Side-chain swaps in an antibody Fv against ribosomal protein uS10

The target was small ribosomal subunit protein uS10 from Bacteria candidate phyla.

Target sequence: MTSKKLDYKIKLKSYDHALLDQASKEIVKVAKKSGANVSGPVPLPTRKTIYTVNRASNVDKKSREQFEIRIHKRMILVSKSTQQTMEALTRLDIAAGVEIEIKTYDN

Starting heavy (HC) and light (LC) variable domains, each numbered sequentially: VH: EVKLQQSGAELARPGTSVKLSCKASGYAFTDYWIQWIKQRPGQGLEWIGAVLPLFELTRFSQKFKGKATLTADKSSSTAYMQLSSLSSEDSAVYFCARSLGPVFAPRSQANGYWGQGTSVTVSA VL: DIVMTQSQKFMSTSIGDRVSITCKASQNVKNGVAWYQQKPGQSPKLLIYSASTRQTGVPDRFIGSESGTDFTLTISNMQSEDLADYFCQQGNSKTGAFGAGTKLELK

Co-folded model of the target and the binder:
């Protein structure tokens, strides 16, 4: 039986930076414990969206409020991972507010 | 477009085995779980197990350990389920389904895309 | 082993009614619950994931909610095309157990 080693990039996105950072820490911790090499988490450019709304009780036509939504992103590179690494990662309980993309590479 | 194309209907005798296939297209086959679900006529859905093709990681319900074997062929993007020691209780429609999100993403807990089902009939 | 219990096997309803289908988990599964609709001769269709998030293309009248280990799928303003079987599933942790299902029937 041949043990394969894989490299993969894990990209995480969330509107909630605390959830994002928590998930990133858990991924790094588990990957390192399994013996894989880990680079990151590295912040990626944040996407920002601004919304303008008027308040329901507003009687002054010039009054308004602005809200912004930010999509925070992190990248983690995992190298020299094994089947045990992926098995451990699949048992993580990641918060639903965190989106994850994975791209794997065969060595 | 994500598609799961399942193999055709099977007619089998008790005590034999059958191997069902689920050919995937339109996505990165290795990165998503394929789950297998049983449905007897007029009955509910039973979860059999799942395979992650990347390392052929498998999970099974206790009821189906020893009954079902799950494999995946990366080169053909096809998942397989073999059912052994067939009995009349194995007569059912079997679905494959792909998880909504990859690997350990939170959405991996739900089945977003379903095959059309394969009917297995076990008769004496 | 996690058991998902749908206590009502059948529910009679009328077009325009508000219908609630319940599902109880045998232990804490956080929000790792999905709801599926299945019509005769068809494959199941994902309606709700993460307990309350609608899948793309699912009408707003389908509402998922949770309270502890109790999960509810509510259909506001029942339509004729909503007559189907409904299943809950937990996908959290190690297995993907389904509830036994609830069939909606027209009075």
């Amino acid at each position: 039986m041949t043990s394969k080693k894989l490299d993969y990039k894990i990209k995480l996105k969330s509107y909630d930076h605390a959830l994002l950072d928590q998930a990133s820490k858990e991924i790094v911790k588990v990957a390192k414990k399994s013996g894989a090499n880990v680079s990151g988490p590295v912040p990626l450019p944040t996407r920002k969206t601004i919304y303008t709304v008027n308040r329901a009780s507003n009687v002054d036509k010039k009054s308004r409020e602005q809200f912004e939504i930010r999509i925070h992103k992190r990248m983690i590179l995992v190298s020299k991972s094994t089947q045990q690494t992926m098995e451990a990662l699949t048992r993580l309980d990641i918060a639903a507010g965190v989106e994850i993309e994975i791209k794997t590479y065969d060595n | 477009e994500v598609k799961l194309q399942q193999s055709g209907a099977e007619l089998a005798r008790p005590g034999t085995s059958v191997k069902l296939s689920c050919k995937a297209s339109g996505y990165a086959f290795t990165d998503y779980w394929i789950q297998w679900i049983k449905q007897r006529p007029g009955q509910g859905l039973e979860w059999i197990g799942a395979v992650l093709p990347l390392f052929e990681l498998t999970r099974f319900s206790q009821k189906f350990k020893g009954k079902a074997t799950l494999t995946a062929d990366k080169s053909s993007s096809t998942a397989y389920m073999q059912l052994s020691s067939l009995s009349s209780e194995d007569s059912a429609v079997y679905f494959c389904a792909r998880s909504l999100g990859p690997v350990f993403a939170p959405r991996s807990q739900a089945n977003g895309y379903w095959g059309q089902g394969t009917s297995v009939t076990v008769s004496a | 082993d996690i058991v998902m219990t749908q206590s009502q096997k059948f529910m009679s309803t009328s077009i325009g009614d508000r219908v609630s289908i319940t599902c109880k988990a045998s232990q804490n599964v956080k929000n790792g619950v999905a709801w599926y609709q299945q019509k005769p001769g068809q494959s199941p269709k994902l309606l709700i994931y993460s307990a309350s998030t609608r899948q793309t293309g699912v009408p707003d009248r389908f509402i998922g909610s949770e309270s502890g280990t109790d999960f509810t799928l509510t259909i506001s303003n029942m339509q004729s095309e909503d007559l189907a079987d409904y299943f809950c599933q937990q996908g959290n942790s190690k297995t993907g157990a389904f509830g036994a299902g609830t069939k909606l029937e027209l009075k």

All structures and binding effects described here came from prediction, and none from laboratory measurement.

In the first trial, the HC P106Q form was predicted to perform on a par with the baseline, the starting design. Pro106, in CDR-H3, had rested against target loop residues Ile94 and Ala96. Glutamine lay against Asp93 instead, and HC Arg59 gained a salt bridge to target Glu87. The gains apparently just offset the lost nonpolar contact, and proline was retained.

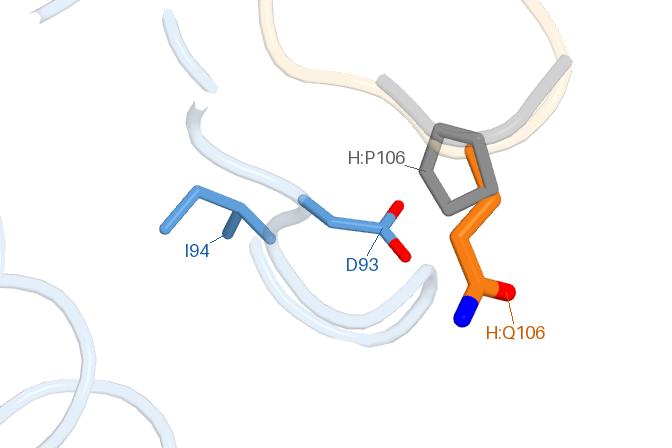
HC P106Q beside target Asp93 and Ile94, with the old side chain gray, the new one orange and target residues blue. Here and below, any dashes link polar atoms that lie close in one sampled model; a bond that most other predictions lack is treated as absent in the text.

LC G91H drew notice for a sharp predicted drop in binding. Gly91, in CDR-L3, had no persistent target contact, and the histidine variant could not be docked reliably. Lost contacts did not explain this, though a bulky ring in place of glycine may have disturbed the binder's own loops.

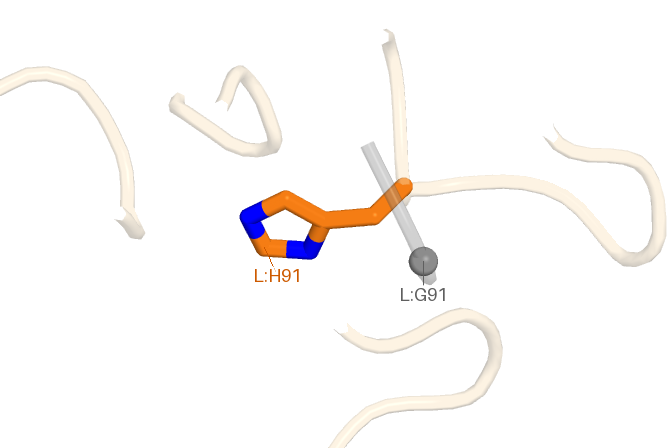
LC G91H, with no target residue near enough to draw.

Under HC P106G, computed affinity held steady. Glycine gave up proline's contacts with target Ile94 and Ala96 and only grazed Leu92 and Asp93, while HC Phe55 reached target Leu89. The proline ring thus seemed dispensable, but the baseline stayed unchanged.

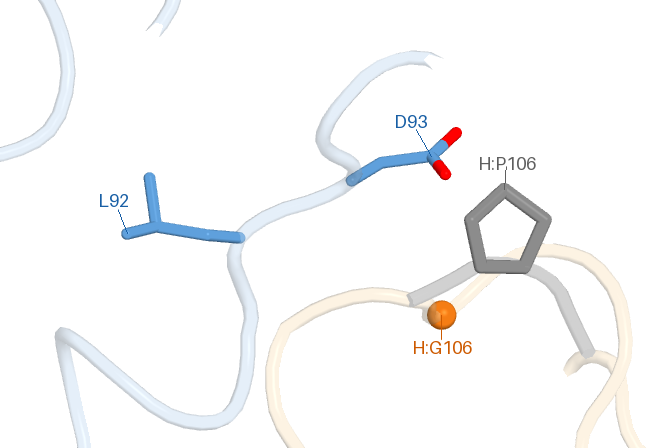
HC P106G beside target Leu92 and Asp93.

For HC R107N, the predicted outcome was essentially no change in affinity. Neither arginine nor asparagine at this CDR-H3 position engaged the target consistently, which suggested that the positive charge contributed little here. The swap was not kept.

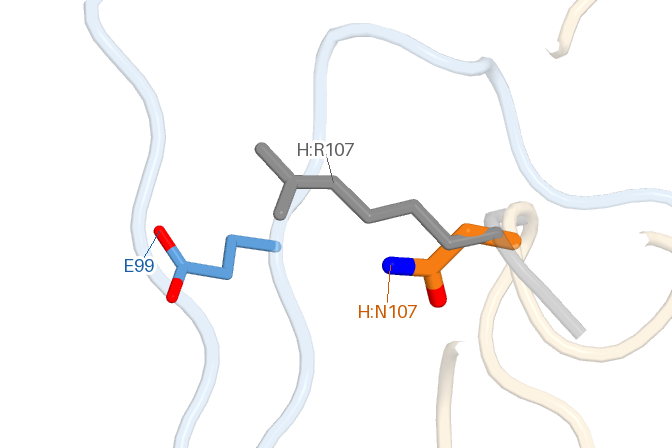
HC R107N near target Glu99.

Introducing HC R59Q/F104Y was predicted to lower binding severely. Arg59, in CDR-H2, had hydrogen-bonded to Thr90 on a target helix. Phe104, in CDR-H3, had nestled between that helix and a strand, against target Leu89, Thr90, Ile100 and Ile102. No dependable complex emerged once the charge was removed and a hydroxyl added, and this trial could not divide the blame.

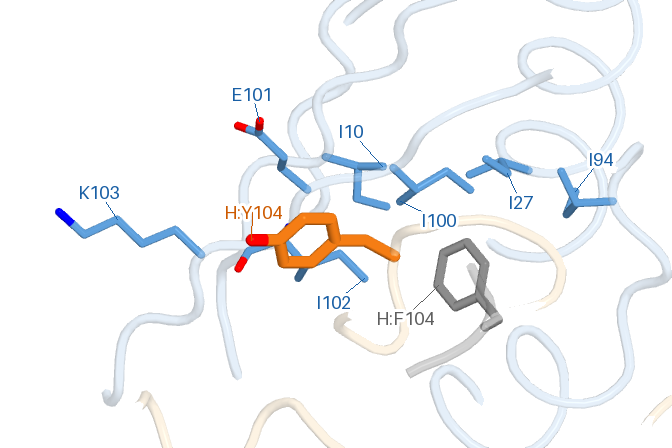
HC F104Y laid onto the earlier pose, among target Ile10, Ile27, Ile94, Ile100 and Ile102.

The form combining HC F104P with LC K30R performed far worse than the baseline in prediction, and its placement was uncertain. Proline could hardly fill the hydrophobic pocket that Phe104 had occupied, and it also constrains the backbone. Lys30, in CDR-L1, had no regular target partner and arginine preserved its charge, so the HC swap was the likelier cause, although it was not isolated.

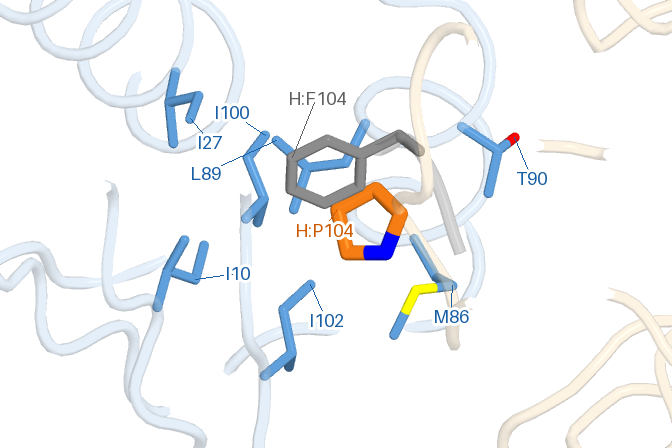
HC F104P facing target Leu89, Thr90, Ile100 and Ile102.

HC L52H merited attention because it greatly impaired modelled binding. Leu52, in CDR-H2, had only brushed target Thr90, yet histidine left no trustworthy binding geometry. So faint a contact hardly accounted for the loss. Perhaps the polar ring fitted poorly among neighbouring binder residues.

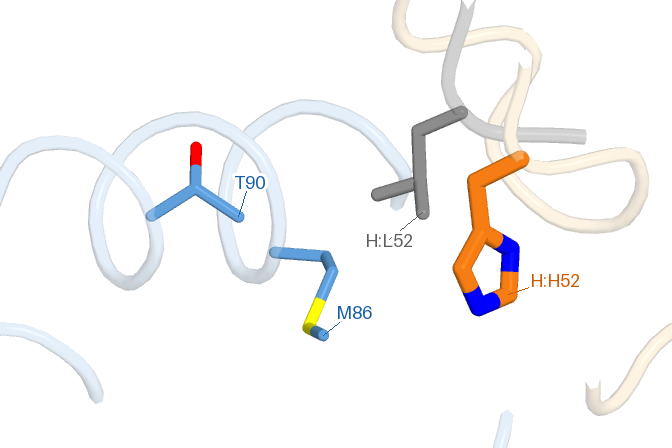
HC L52H near target Met86 and Thr90.

Under HC F104Y alone, predicted affinity went down, and the complex could not be modelled with confidence. Tyrosine differs from phenylalanine by a hydroxyl, which probably found neither room nor a hydrogen-bond partner among target Leu89, Ile100 and Ile102. The loss was milder than with HC R59Q/F104Y, suggesting that replacing Arg59 had added to the damage there.

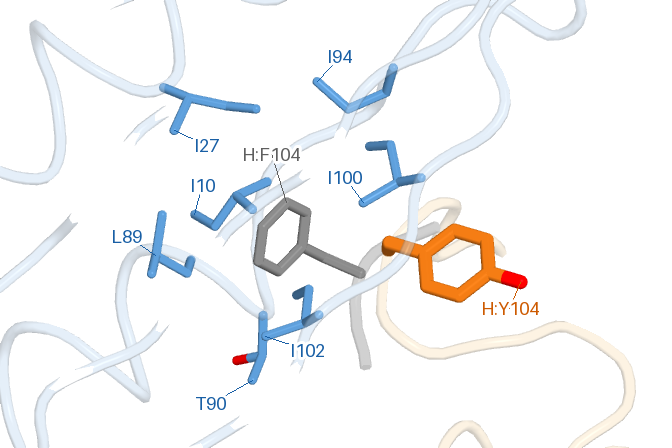
HC F104Y among target Ile10, Ile27, Leu89, Ile100 and Ile102.

For HC L57V with LC K30Y, the computed outcome was a large loss of affinity, with no credible docking. Leu57, in CDR-H2, had lain along the target helix at Gln83, Met86 and Glu87, a surface that the shorter valine might not reach. The accompanying tyrosine replaced a charge with a ring at a position lacking stable target contact, and its share remained unknown.

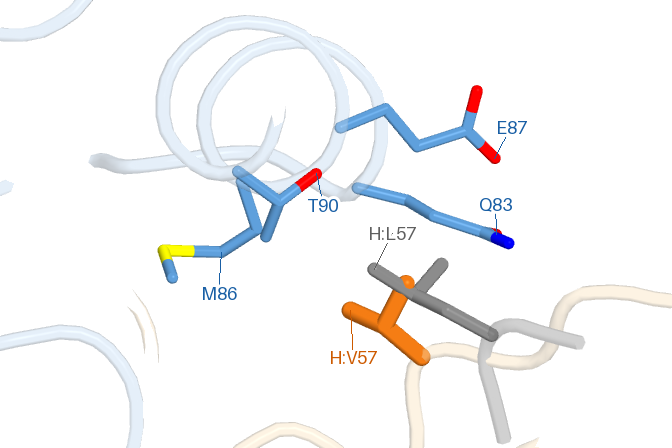
HC L57V beside target Gln83, Met86, Glu87 and Thr90.

Introducing HC F55A/R59Q was expected to lower binding steeply. In CDR-H2, Phe55 had covered target Met86 and Arg59 had hydrogen-bonded to Thr90. The variant had no well-defined position on the target, plausibly because a nonpolar and a polar hold on the same helix were altered together.

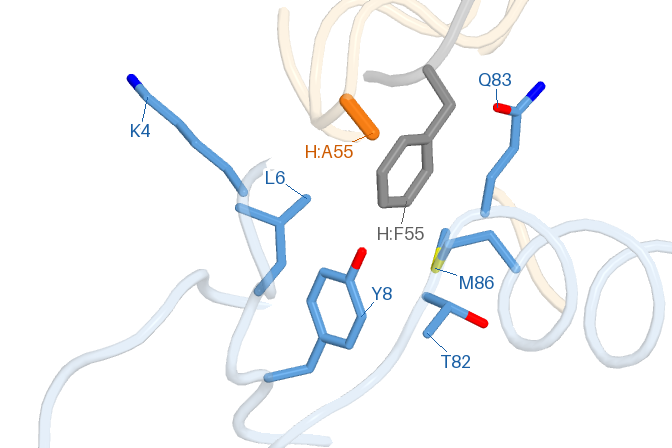
HC F55A near target Leu6, Tyr8, Gln83 and Met86.

The HC P102I/R107Y form was predicted to perform much worse than the baseline and yielded no reliable complex. Neither original residue had touched the target consistently, so the contacts offered no explanation. The added bulk may have reshaped CDR-H3, which also carries Phe104.

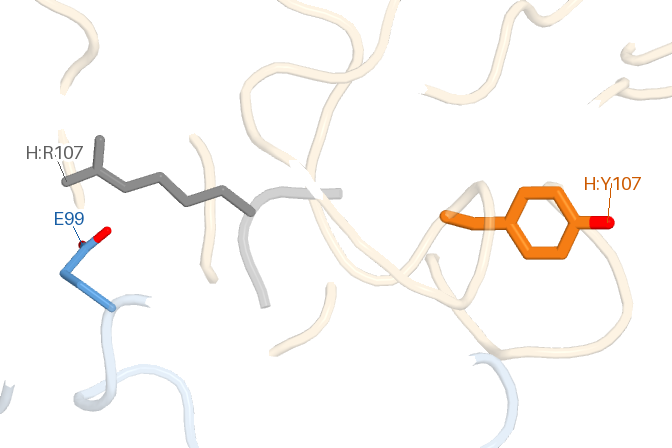
HC R107Y laid onto the earlier pose, near target Glu99.

HC A28D/D31N deserved a look because it improved predicted binding. In CDR-H1, Ala28 had lacked a steady partner and Asp31 had merely skimmed target Ile102. Asp28 now formed a salt bridge with target Lys103, despite lying near the like-charged Glu101, while Asn31 leaned on Ile102 and hydrogen-bonded to its backbone. The binder shifted, and HC Leu54 left target Thr104. Polar pairing along this strand probably drove the gain, though neither swap was tested alone. The pair was carried forward as the new baseline.

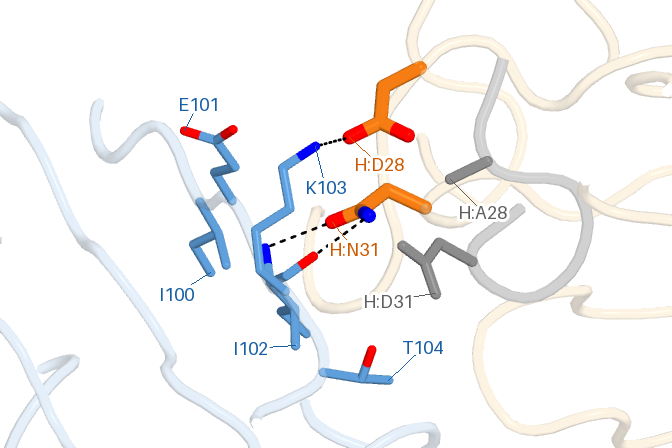
HC A28D/D31N along target Glu101, Ile102 and Lys103.

Under HC L57G, modelled affinity went down. Leucine had been covering target Met86 and Glu87, and glycine supplied nothing in its place. HC Phe55 also lost target Tyr8, and HC Phe104 lost both its side-chain contact and its backbone hydrogen bond with target Ile94. A new contact between HC Val103 and target Ile102 did not compensate. Leu57 therefore appeared to steady the wider interface.

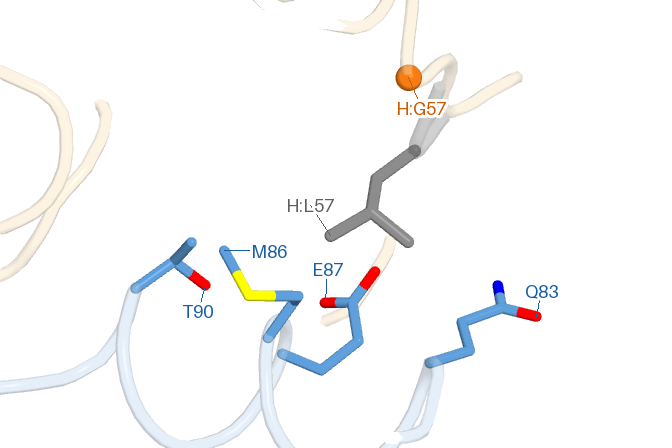
HC L57G beside target Gln83, Met86, Glu87 and Thr90.

For HC P102A, the predicted outcome was no appreciable change in affinity. Alanine, like proline, only just reached target Ile100, and a new salt bridge from LC Lys30 to target Asp93 brought no evident benefit. This CDR-H3 position seemed to tolerate a small residue, but the swap was not adopted.

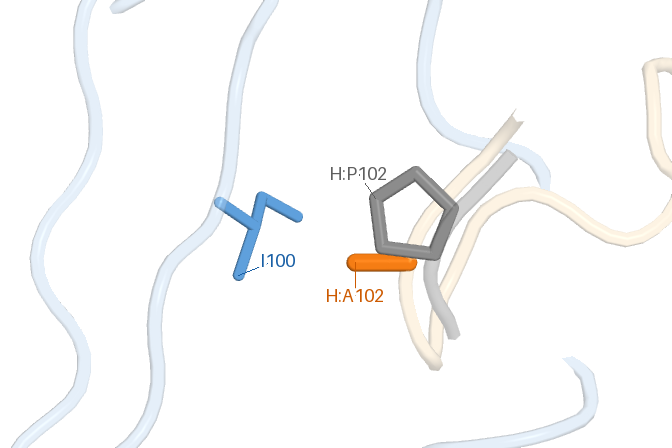
HC P102A near target Ile100.

Introducing HC F55L/L57I was computed to lower binding. Phe55 had spanned target Tyr8, Met86 and Thr90, whereas leucine reached only Gln83 and Met86. Ile57 preserved the contacts with Met86 and Glu87. As the binder moved, HC Leu54 lost target Ile102, and HC Val103 traded Thr90 for Ile102. The missing ring was the more plausible cause, since it had bridged strand and helix, but the swaps were not separated.

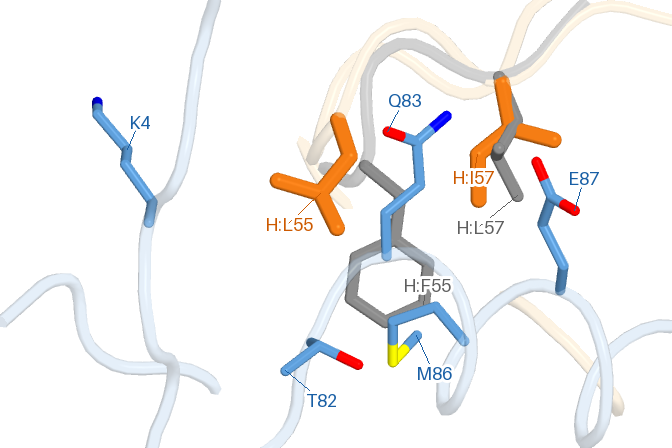
HC F55L/L57I beside target Gln83, Met86 and Glu87.

The HC P106K form was predicted to perform far better than the baseline. Proline had been touching target Ala96. Lysine lay against Asp93 and made a backbone-to-backbone hydrogen bond with Ile94, while HC Gln109 gained a hydrogen bond to Asp93. These apparently outweighed HC Phe104's lost side-chain contacts with target Ile27 and Ile94.

Unlike proline, lysine has a backbone NH to donate, but so do glutamine and glycine, which had brought no gain in the starting design. A long, positive side chain beside Asp93 may have mattered, although no salt bridge appeared, and the intervening CDR-H1 swaps may also have helped. This variant became the baseline.

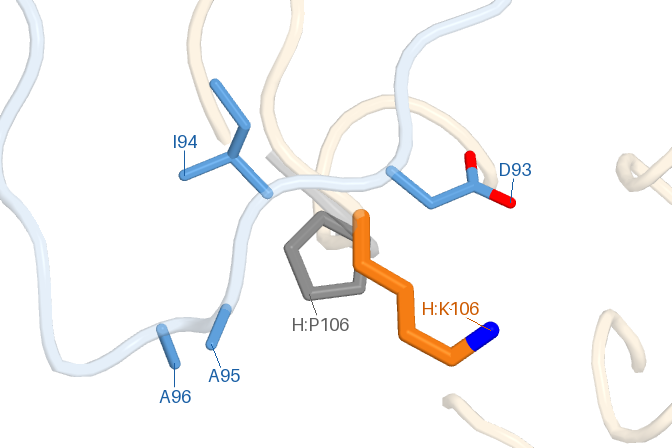
HC P106K beside target Asp93, Ile94, Ala95 and Ala96.

HC L54F warranted attention because it improved computed binding. Leu54, in CDR-H2, had rested on target Ile102 alone, whereas phenylalanine spread across Tyr8, Ile102, Lys103 and Thr104. HC Phe55 also reached Ile102, although HC Val103 lost target Thr90 and HC Phe104 lost Leu92. The broad ring probably covered the target's strands more fully, and the swap was kept.

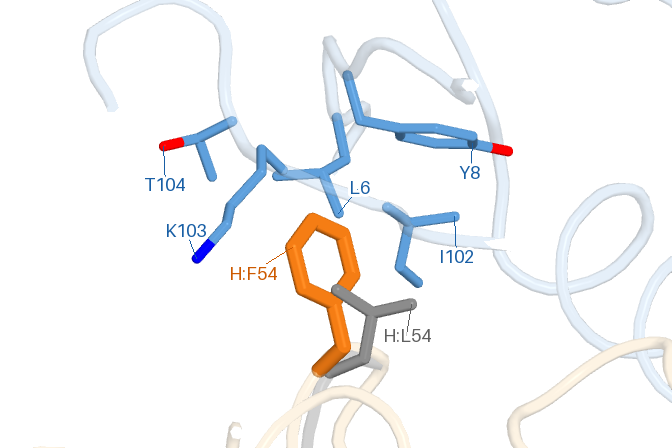
HC L54F among target Leu6, Tyr8, Ile102, Lys103 and Thr104.

The best design overall carried HC A28D/D31N/L54F/P106K and an unchanged LC. It was predicted to bind far better than the starting design, with a confidently modelled interface.

Final sequences: VH: EVKLQQSGAELARPGTSVKLSCKASGYDFTNYWIQWIKQRPGQGLEWIGAVLPFFELTRFSQKFKGKATLTADKSSSTAYMQLSSLSSEDSAVYFCARSLGPVFAKRSQANGYWGQGTSVTVSA VL: DIVMTQSQKFMSTSIGDRVSITCKASQNVKNGVAWYQQKPGQSPKLLIYSASTRQTGVPDRFIGSESGTDFTLTISNMQSEDLADYFCQQGNSKTGAFGAGTKLELK

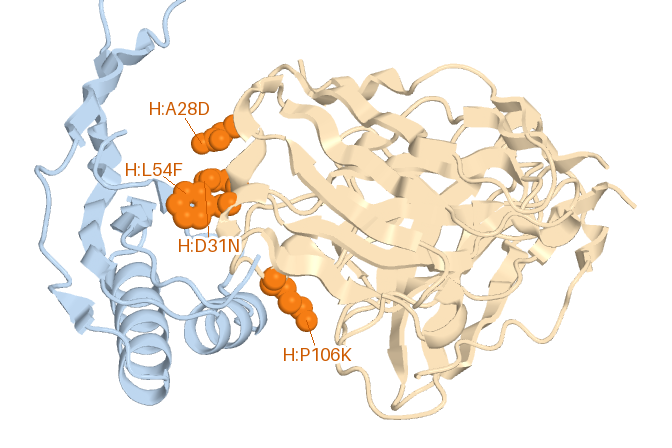
The final complex, with the target pale blue, the binder pale orange and the changed side chains as orange spheres.

The predictions favored an HC-dominated interface with a hydrophobic centre. Phe104 suited the pocket formed by target Ile10, Leu89, Thr90, Ile100 and Ile102. Aromatic rings at HC 54 and 55 covered the surface around target Tyr8, Met86 and Ile102, supported by Val103. Leu57, Trp33 and the hydrogen-bonding Arg59 held the helix from Met86 to Thr90. At the edges, the models preferred polar partners: HC Asp28 with Asn31 for target Lys103 and the Ile102 backbone, and HC Lys106, aided by Gln109, for Asp93 and the Ile94 backbone.

The predictions argued against tyrosine at HC 104, glycine at HC 57, and histidine at HC 52 or LC 91. Proline at HC 104, smaller residues at HC 55, valine or isoleucine at HC 57, glutamine at HC 59 and added bulk at HC 102 and 107 were also disfavored, though only in combinations. Sparse target contact did not make a position safe to enlarge.